Nanobody variants against sulfur carrier protein ThiS

The target is the bacterial sulfur carrier protein ThiS.

Target sequence: MTTRLDSPLPQSPALDGEREIRLNGAPHRIPPSVGTLLQLVESVGCDPRAVAVEVNGAIVRRANLALTAVGAGDSVEIVRFVQGG

Starting nanobody, numbered sequentially along the chain: EVQLVESGGGLVQPGGSLRLSCAASGFTFSNYYDAWFRQAPGKEREGVSGINSRDGSTYYADSVKGRFTISSDNAKNTVYLQMNSLRPEDTAVYYCARFELEDVDGELVPDSLYWGKGTLVTVSS

Here is the predicted structure of the unmutated complex.
């Protein structure tokens, strides 16, 4: 069962080129090097093959993660697909 | 158009039981994982239970193990959550969700995720 992704990154003042998004309901700053949802998923330590991603309430299919930009003010949900016994 | 519709929520006293249902329609993937999530006021949405369509394997959060049982009826395309021994802390909006899965070289990998609108469960004296 998937749970909320806790951000390991500390809150810090914005740097030039950084944008702020909402990630799993919390403020999250992304550097300029993170321009796509795929890069975002990888930057927070998630396996892109093990998650489903929504942006602003809309599902982004796995094949489109590398093709979808992430911008300031976006609300992103990363939901881990977890199976157990 | 894909749709997930929850039902069965309501008001119940502590120690009581409820059975939630989630009817799915319009989905075309043969592999999927159906799950229940819940969100209490002021808290993050959390996973409760899930069931894999391919092998029937199940998952339960520690807070509900032994009290909640997930099951499915594939002929009706419906997943259920039997909730027993309910506690006030189980009060939440319960959401049905479906992960549509692709088979990538024998591994099931999420492609997409869909949510129902939720059903309110209130456990109170």
């Amino acid at each position: 069962m998937t749970t909320r992704l806790d951000s390991p990154l500390p809150q810090s003042p914005a740097l030039d080129g950084e944008r702020e998004i909402r990630l799993n309901g919390a403020p999250h700053r992304i550097p300029p090097s993170v321009g796509t949802l795929l890069q975002l998923v990888e930057s927070v330590g998630c396996d892109p093959r093990a998650v489903a991603v929504e942006v602003n309430g809309a599902i982004v299919r796995r094949a489109n993660l590398a093709l979808t930009a992430v911008g300031a003010g976006d609300s992103v949900e990363i939901v881990r697909f977890v199976q157990g016994g | 158009e894909v749709q997930l519709v929850e039902s069965g929520g309501g008001l119940v006293q502590p120690g009581g039981s409820l059975r939630l249902s989630c009817a799915a329609s319009g989905f075309t993937f043969s592999n999927y994982y159906d799950a229940w999530f819940r969100q209490a006021p002021g808290k993050e949405r959390e996973g409760v239970s899930g069931i894999n369509s391919r092998d029937g394997s199940t998952y339960y959060a520690d807070s509900v193990k032994g009290r909640f049982t997930i099951s499915s009826d594939n002929a009706k395309n419906t997943v259920y959550l039997q909730m027993n021994s309910l506690r006030p802390e189980d009060t939440a909006v319960y959401y049905c969700a479906r992960f549509e899965l692709e088979d990538v070289d024998g591994e099931l990998v999420p492609d997409s995720l869909y949510w129902g609108k939720g059903t309110l469960v209130t456990v109170s004296s």

All structures and outcomes here are computed predictions, and none has been tested experimentally.

1. Y33F, in CDR1 of the binder, is predicted to be tolerated, with no real change. Tyrosine lies against target F81 and Q83 and hydrogen bonds to the backbone of target V82. Phenylalanine lacks the hydroxyl and keeps only the F81 contact, which suggests that the other interactions add little overall when made by a tyrosine. The starting design remains the template, the best design so far, on which the next swap is made.

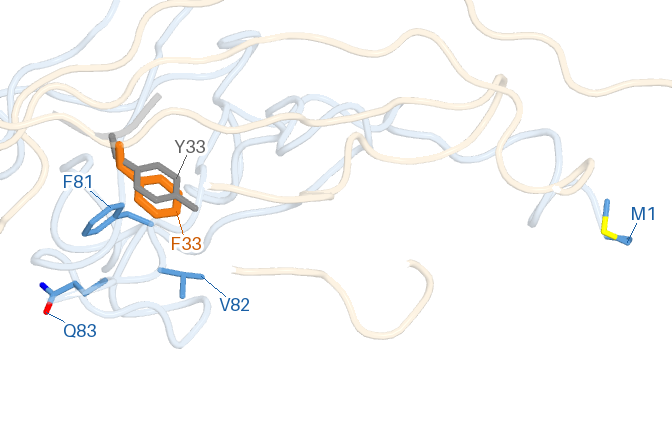
Y33F beside target F81, V82 and Q83, with the old side chain in gray, the new one in orange and target residues in blue. These views use one predicted model apiece and draw its polar contacts as dashes; some don't hold up in repeat predictions, and the text doesn't count them.

2. Y33Q is superior by the score. Glutamine gives up the contact with target Q83 but still touches F81 and hydrogen bonds to the V82 backbone. A slimmer, flexible amide may make that bond more comfortably than a rigid ring does. This variant becomes the template.

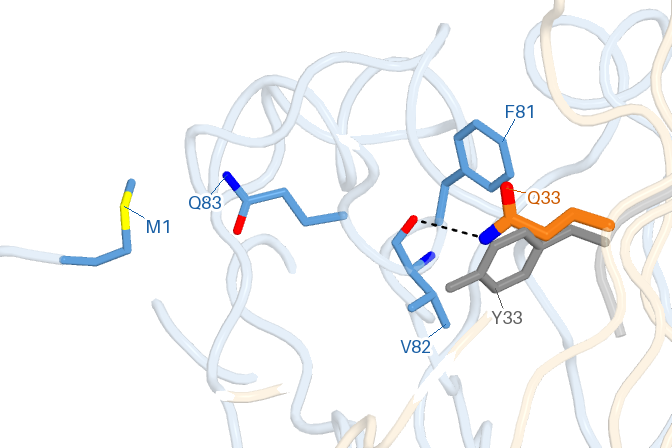
Y33Q with target F81, V82 and Q83.

3. L113N, in CDR3, is predicted to be severely damaging. Leucine rests on the nonpolar strand residues A52 and V79 of the target. With asparagine, the binder cannot be placed reliably, so there are no new contacts to read. A polar amide is probably a poor cover for this hydrophobic patch, and the template keeps leucine.

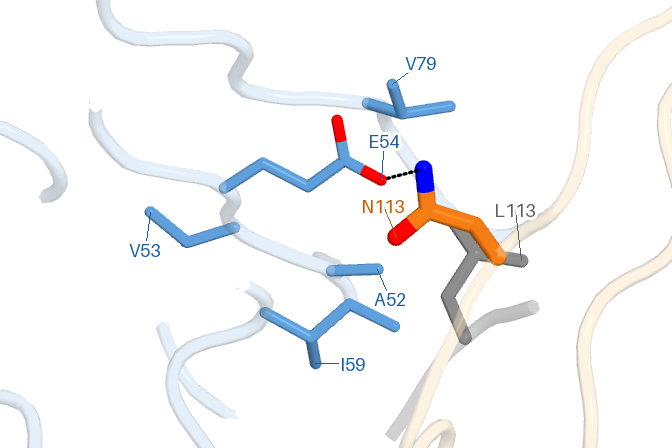
L113N with target A52, E54, I59 and V79.

4. With Y59V, in CDR2, predicted affinity is higher. Tyrosine touches V82 and G84 in the target's C-terminal tail, and valine meets both of these as well as Q83. The smaller side chain may let the tail settle closer. Elsewhere, binder E100 gains a salt bridge to target R61 and binder D111 a hydrogen bond to the backbone of target R62, while binder L101 leaves target F81. The swap is carried forward.

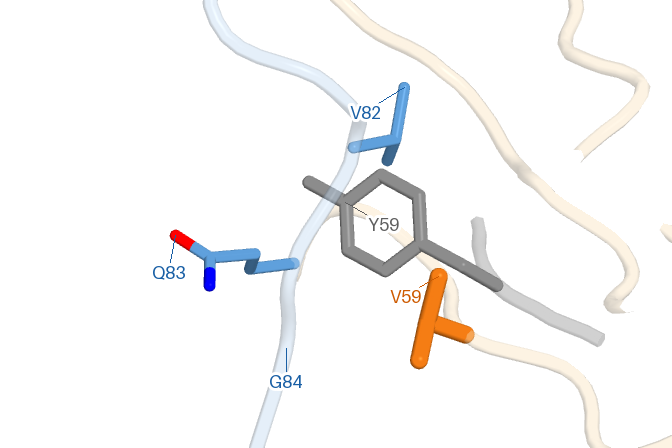
Y59V next to target V82, Q83 and G84.

5. E107R, a charge reversal in CDR3, leaves predicted affinity about the same. Glutamate forms a salt bridge with target R49. Arginine pairs with target D47 instead and lies against R49 despite their like charges, and binder L101 regains target F81. The gains and the repulsion may roughly cancel. The template retains E107.

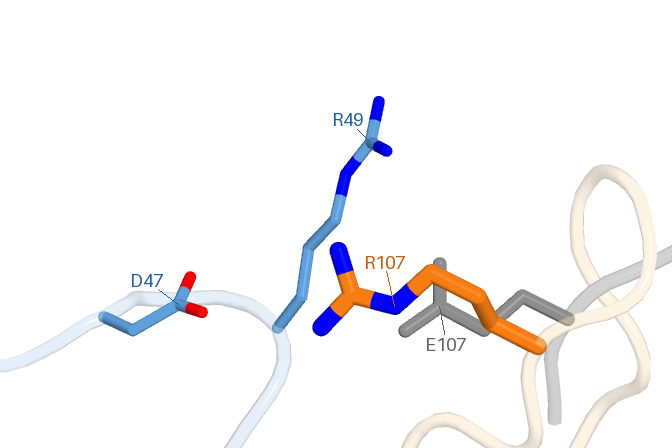
E107R near target D47 and R49.

6. V109I and S112A, made together in CDR3, are predicted to strengthen binding. Isoleucine touches target R49 and R62, as valine does. At binder position 112, a hydrogen bond to target R61 gives way to nonpolar contact with target I59. Binder Y114 also reaches I59 and binder L101 meets target F81, while binder D111 loses its backbone-to-backbone bond with target R62. Better coverage of I59 is a plausible reason, but neither swap can be credited alone. Both enter the template.

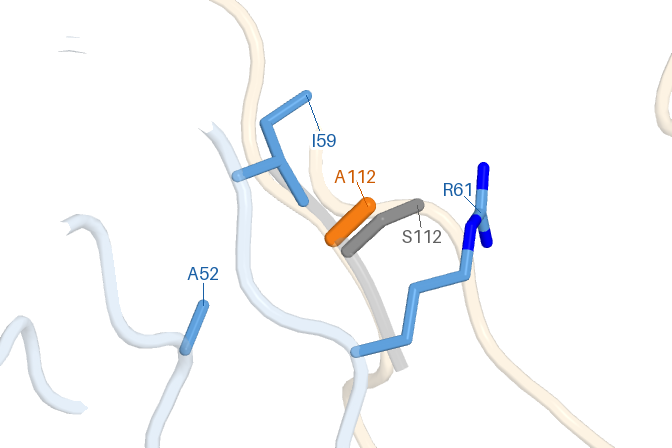
S112A with target A52, I59 and R61.

7. D111S, in CDR3, is inferior by the score. Aspartate lies against target R61, forms a salt bridge with it and hydrogen bonds to the backbone of target R62. Serine makes only a backbone-to-backbone bond with R62, and binder A112 loses target I59. The negative charge probably helps anchor this stretch of the loop. The template is unchanged.

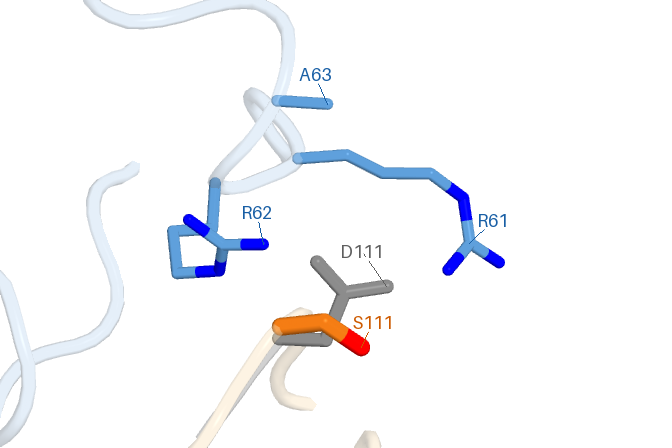
D111S beside target R61, R62 and A63.

8. Y114R, also in CDR3, is predicted to weaken binding. Both side chains touch target I59, but arginine lacks the tyrosine's hydrogen bond to target R61, and binder A112 again parts from I59. A positive side chain is likely a poor partner for R61, whereas a hydroxyl can accept a hydrogen bond from it. Y114 stays.

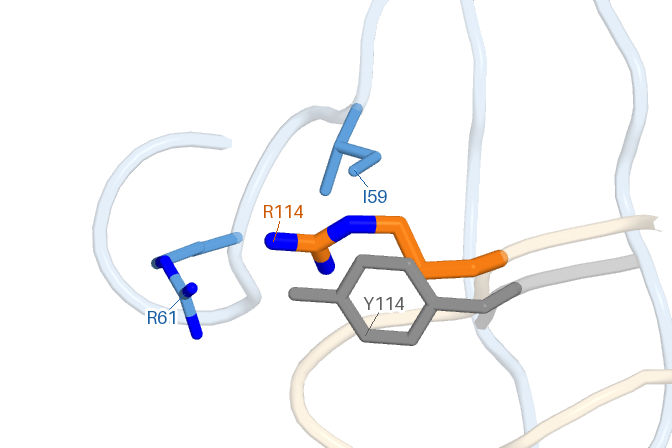
Y114R with target I59 and R61.

9. For the CDR3 pair V104T and A112V, predicted affinity is much lower. Binder V104 only grazes target R49 and R62, and threonine there has no consistent contact. Valine at 112 keeps target I59 and extends to R61, while binder Y114 loses its hydrogen bond to that arginine. The branched side chain may crowd R61, although a cost from V104T cannot be excluded. Neither swap is kept.

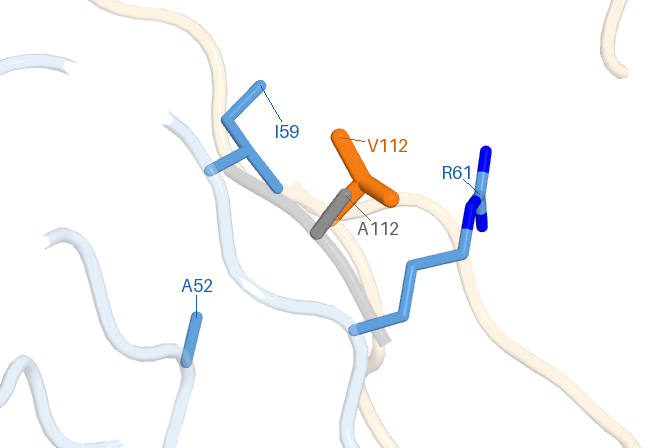
A112V among target A52, I59 and R61.

10. The CDR3 swap L101M is level with the template by the score. Methionine sits against target F81 just as leucine does, so either nonpolar side chain seems adequate. Added contacts between binder Q33 and target V82, and between binder P110 and target R49, bring no clear benefit. The template keeps L101.

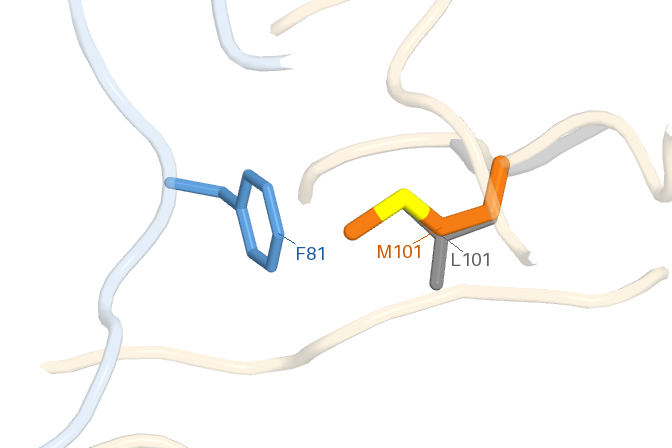
L101M next to target F81.

11. Q33R is predicted to be damaging. Arginine still touches target F81 but does not reproduce the glutamine's hydrogen bond to the V82 backbone, and the binder's framework residue F37 loses contact with V82 too. The long, charged side chain may disturb how the target's tail is seated. Glutamine is retained.

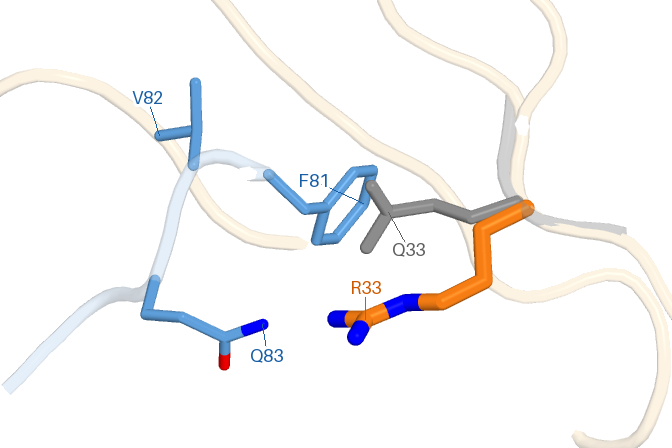
Q33R with target F81, V82 and Q83.

12. F99Y and Y114W together, both in CDR3, are far inferior by the score. Binder F99 contacts target A52, R80 and F81. Tyrosine keeps A52 and F81 and trades the packing against R80 for a hydrogen bond to its backbone. Tryptophan at 114 stays on target I59 but has no hydrogen bond to R61. Both side chains grow, and this variant alone cannot show how the cost is shared. The template takes neither.

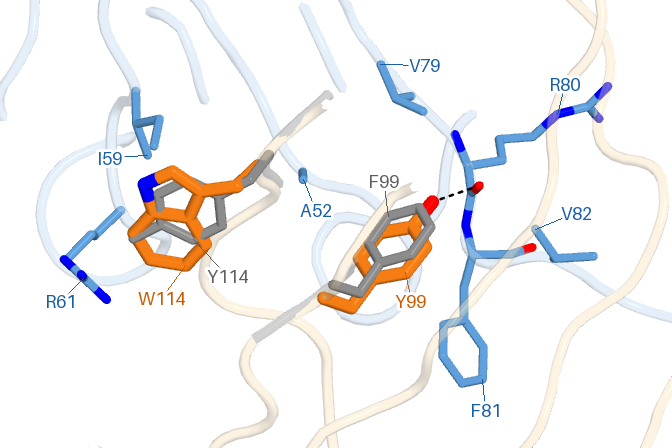
F99Y and Y114W with target A52, I59, R61, R80 and F81.

13. A35D, in CDR1, is predicted to be tolerated, without a gain. Alanine only brushes target V82, whereas aspartate presses against it and hydrogen bonds to its backbone. The cost of drawing a carboxylate out of water next to a nonpolar residue may offset the new bond. A35 remains in the template.

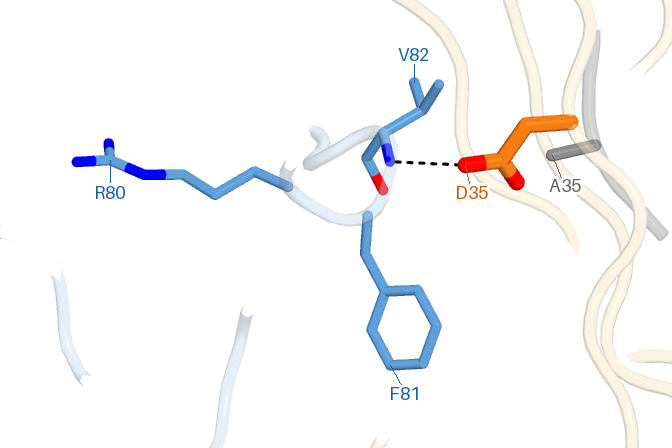
A35D near target R80, F81 and V82.

14. With F99Y on its own, predicted affinity is lower. Tyrosine again hydrogen bonds to the backbone of target R80 and touches F81, but the phenylalanine's close fit against A52 and R80 is gone. The site appears to prefer a wholly nonpolar ring. The drop is smaller than in variant 12, which suggests that Y114W adds a cost of its own there. F99 stays.

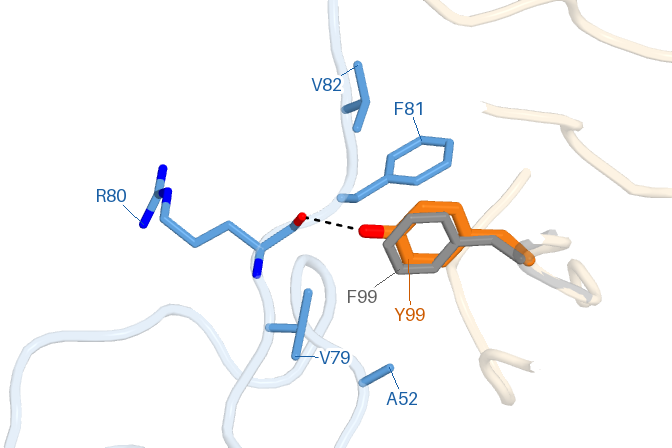
F99Y with target A52, V79, R80 and F81.

15. D111W is predicted to weaken binding greatly. Tryptophan still lies against target R61 but makes neither the aspartate's salt bridge to it nor the hydrogen bond to the R62 backbone. The disruption spreads: binder E100 loses its own salt bridge to R61, binder A112 leaves target I59, and binder F99 leaves target R80. Since serine costs less, added bulk probably compounds the loss of charge. The swap is dropped.

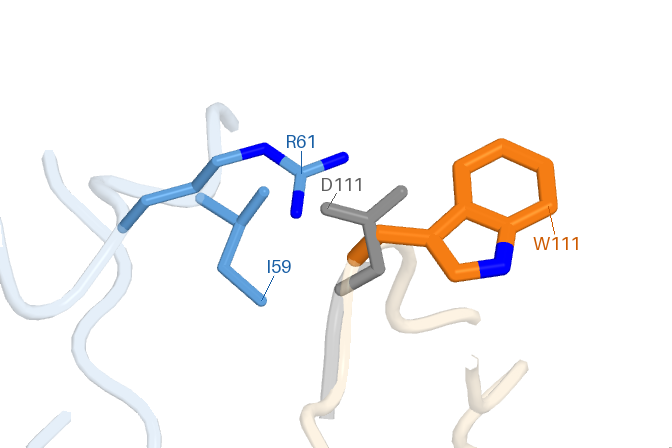
D111W beside target I59 and R61, with the old binder overlaid on the new pose.

16. P110L, in CDR3, is predicted to be highly damaging. Proline nestles against target A50, V51 and F81. Leucine exchanges F81 for A52 and adds a backbone-to-backbone bond with target R49. Binder L113 gains contact with target I59, and binder W115 a hydrogen bond to target E54. However, binder F99 loses A52, and binder D111 loses its packing against target R61 and its bond to the R62 backbone. The proline ring likely holds a loop shape worth more than the new contacts. P110 is kept.

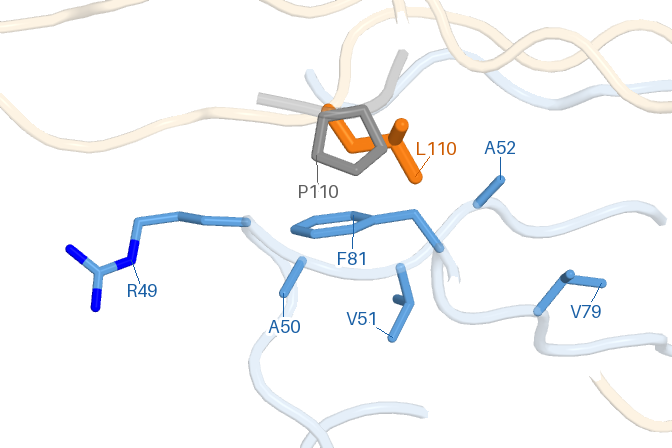
P110L with target R49, A50, V51, A52 and F81.

17. Combining D111W with Y114V gives much lower predicted affinity. In the template, binder D111 engages target R61 and R62, and binder Y114 engages target I59 and R61. The variant yields no trustworthy arrangement of the complex, so its contacts are unknown. D111W is already very costly alone, which leaves the part played by Y114V unresolved. The template stands.

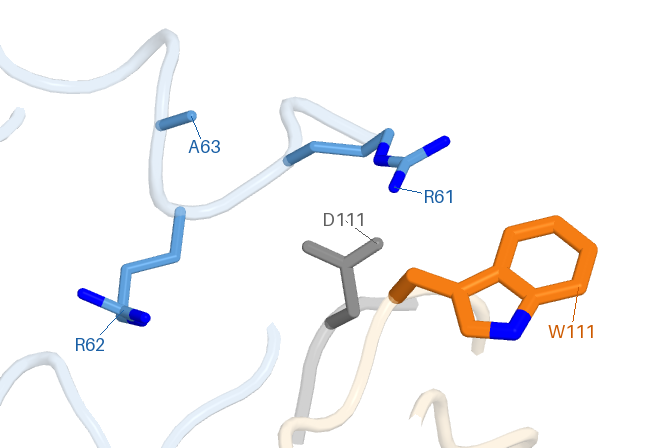
D111W with target R61, R62 and A63.

18. L113I is predicted to be advantageous. Isoleucine covers target A52 and V79 as leucine does, and binder P110 picks up contact with target R49. The nearly identical contacts do not really explain the gain. Isoleucine preserves the nonpolar character that asparagine lacks, and its branching near the backbone may fit the patch or steady the loop better. This variant becomes the template.

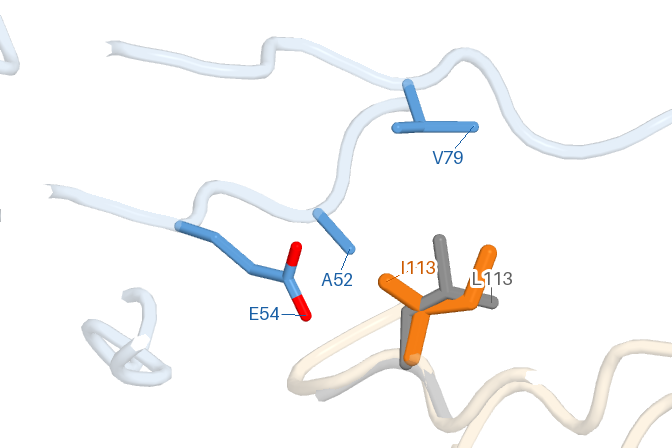
L113I next to target A52, E54 and V79.

19. Q33L is inferior to the template by the score. Leucine keeps the contact with target F81, but its side chain cannot hydrogen bond to the V82 backbone. Binder F37 also loses V82, as it does with arginine at 33. Leucine is close to glutamine in size, so the amide itself appears to matter. Q33 stays.

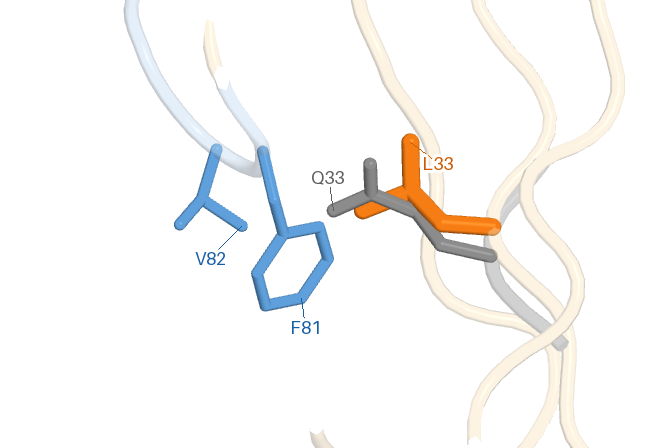
Q33L beside target F81 and V82.

The best design overall is variant 18, which carries Y33Q, Y59V, V109I, S112A and L113I. It is far superior to the starting nanobody by the score, and its interface is predicted with confidence.

Final sequence: EVQLVESGGGLVQPGGSLRLSCAASGFTFSNYQDAWFRQAPGKEREGVSGINSRDGSTVYADSVKGRFTISSDNAKNTVYLQMNSLRPEDTAVYYCARFELEDVDGELIPDAIYWGKGTLVTVSS

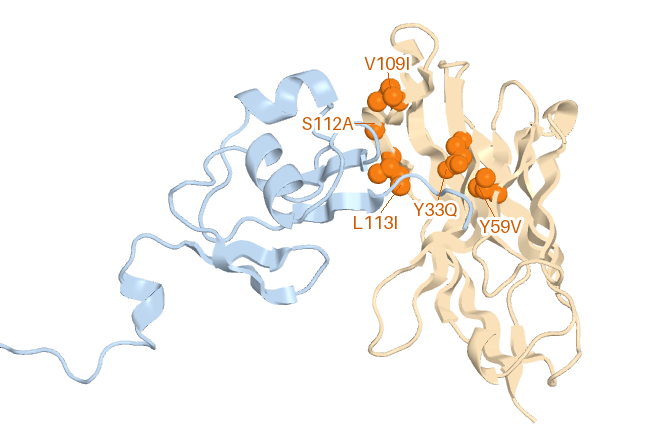
The whole final complex, with the target in pale blue, the binder in pale orange and the side chains that differ from the start as orange spheres.

Against ThiS, the predictions favor a close nonpolar fit over target A52, V79 and F81. On the binder, that means phenylalanine at 99, proline at 110 and an aliphatic residue at 113, with isoleucine preferred to leucine. Either leucine or methionine serves at 101. The binder's framework residues F37 and W115 also cover V79, though no swap tests them.

Around target R61, the predictions favor negative charge and hydrogen bond acceptors, particularly aspartate at binder position 111 and tyrosine at 114. Alanine at 112, facing target I59, is favored in combination with isoleucine at 109. Binder E100, E102 and R45 form modelled salt bridges with target R61, R62 and E77 respectively, but their importance is untested. The charge at binder position 107, beside target R49, can be reversed with little effect.

Along the target's tail, the favored binder residues are valine at 59 and glutamine at 33. Glutamine combines modest size with a hydrogen bond to the V82 backbone. The combination seems to be what counts, because tyrosine makes that bond and does no better than phenylalanine.

The predictions argue against asparagine at binder position 113, a hydroxyl on the ring at 99, leucine in place of the proline at 110, loss of the acid at 111, arginine at 114, and arginine or leucine at 33. Extra bulk at 112 or 114 is also suspect, although it appears only in paired swaps. An added hydrogen bond, as at 35, 99 or 110, is not enough by itself to raise predicted affinity.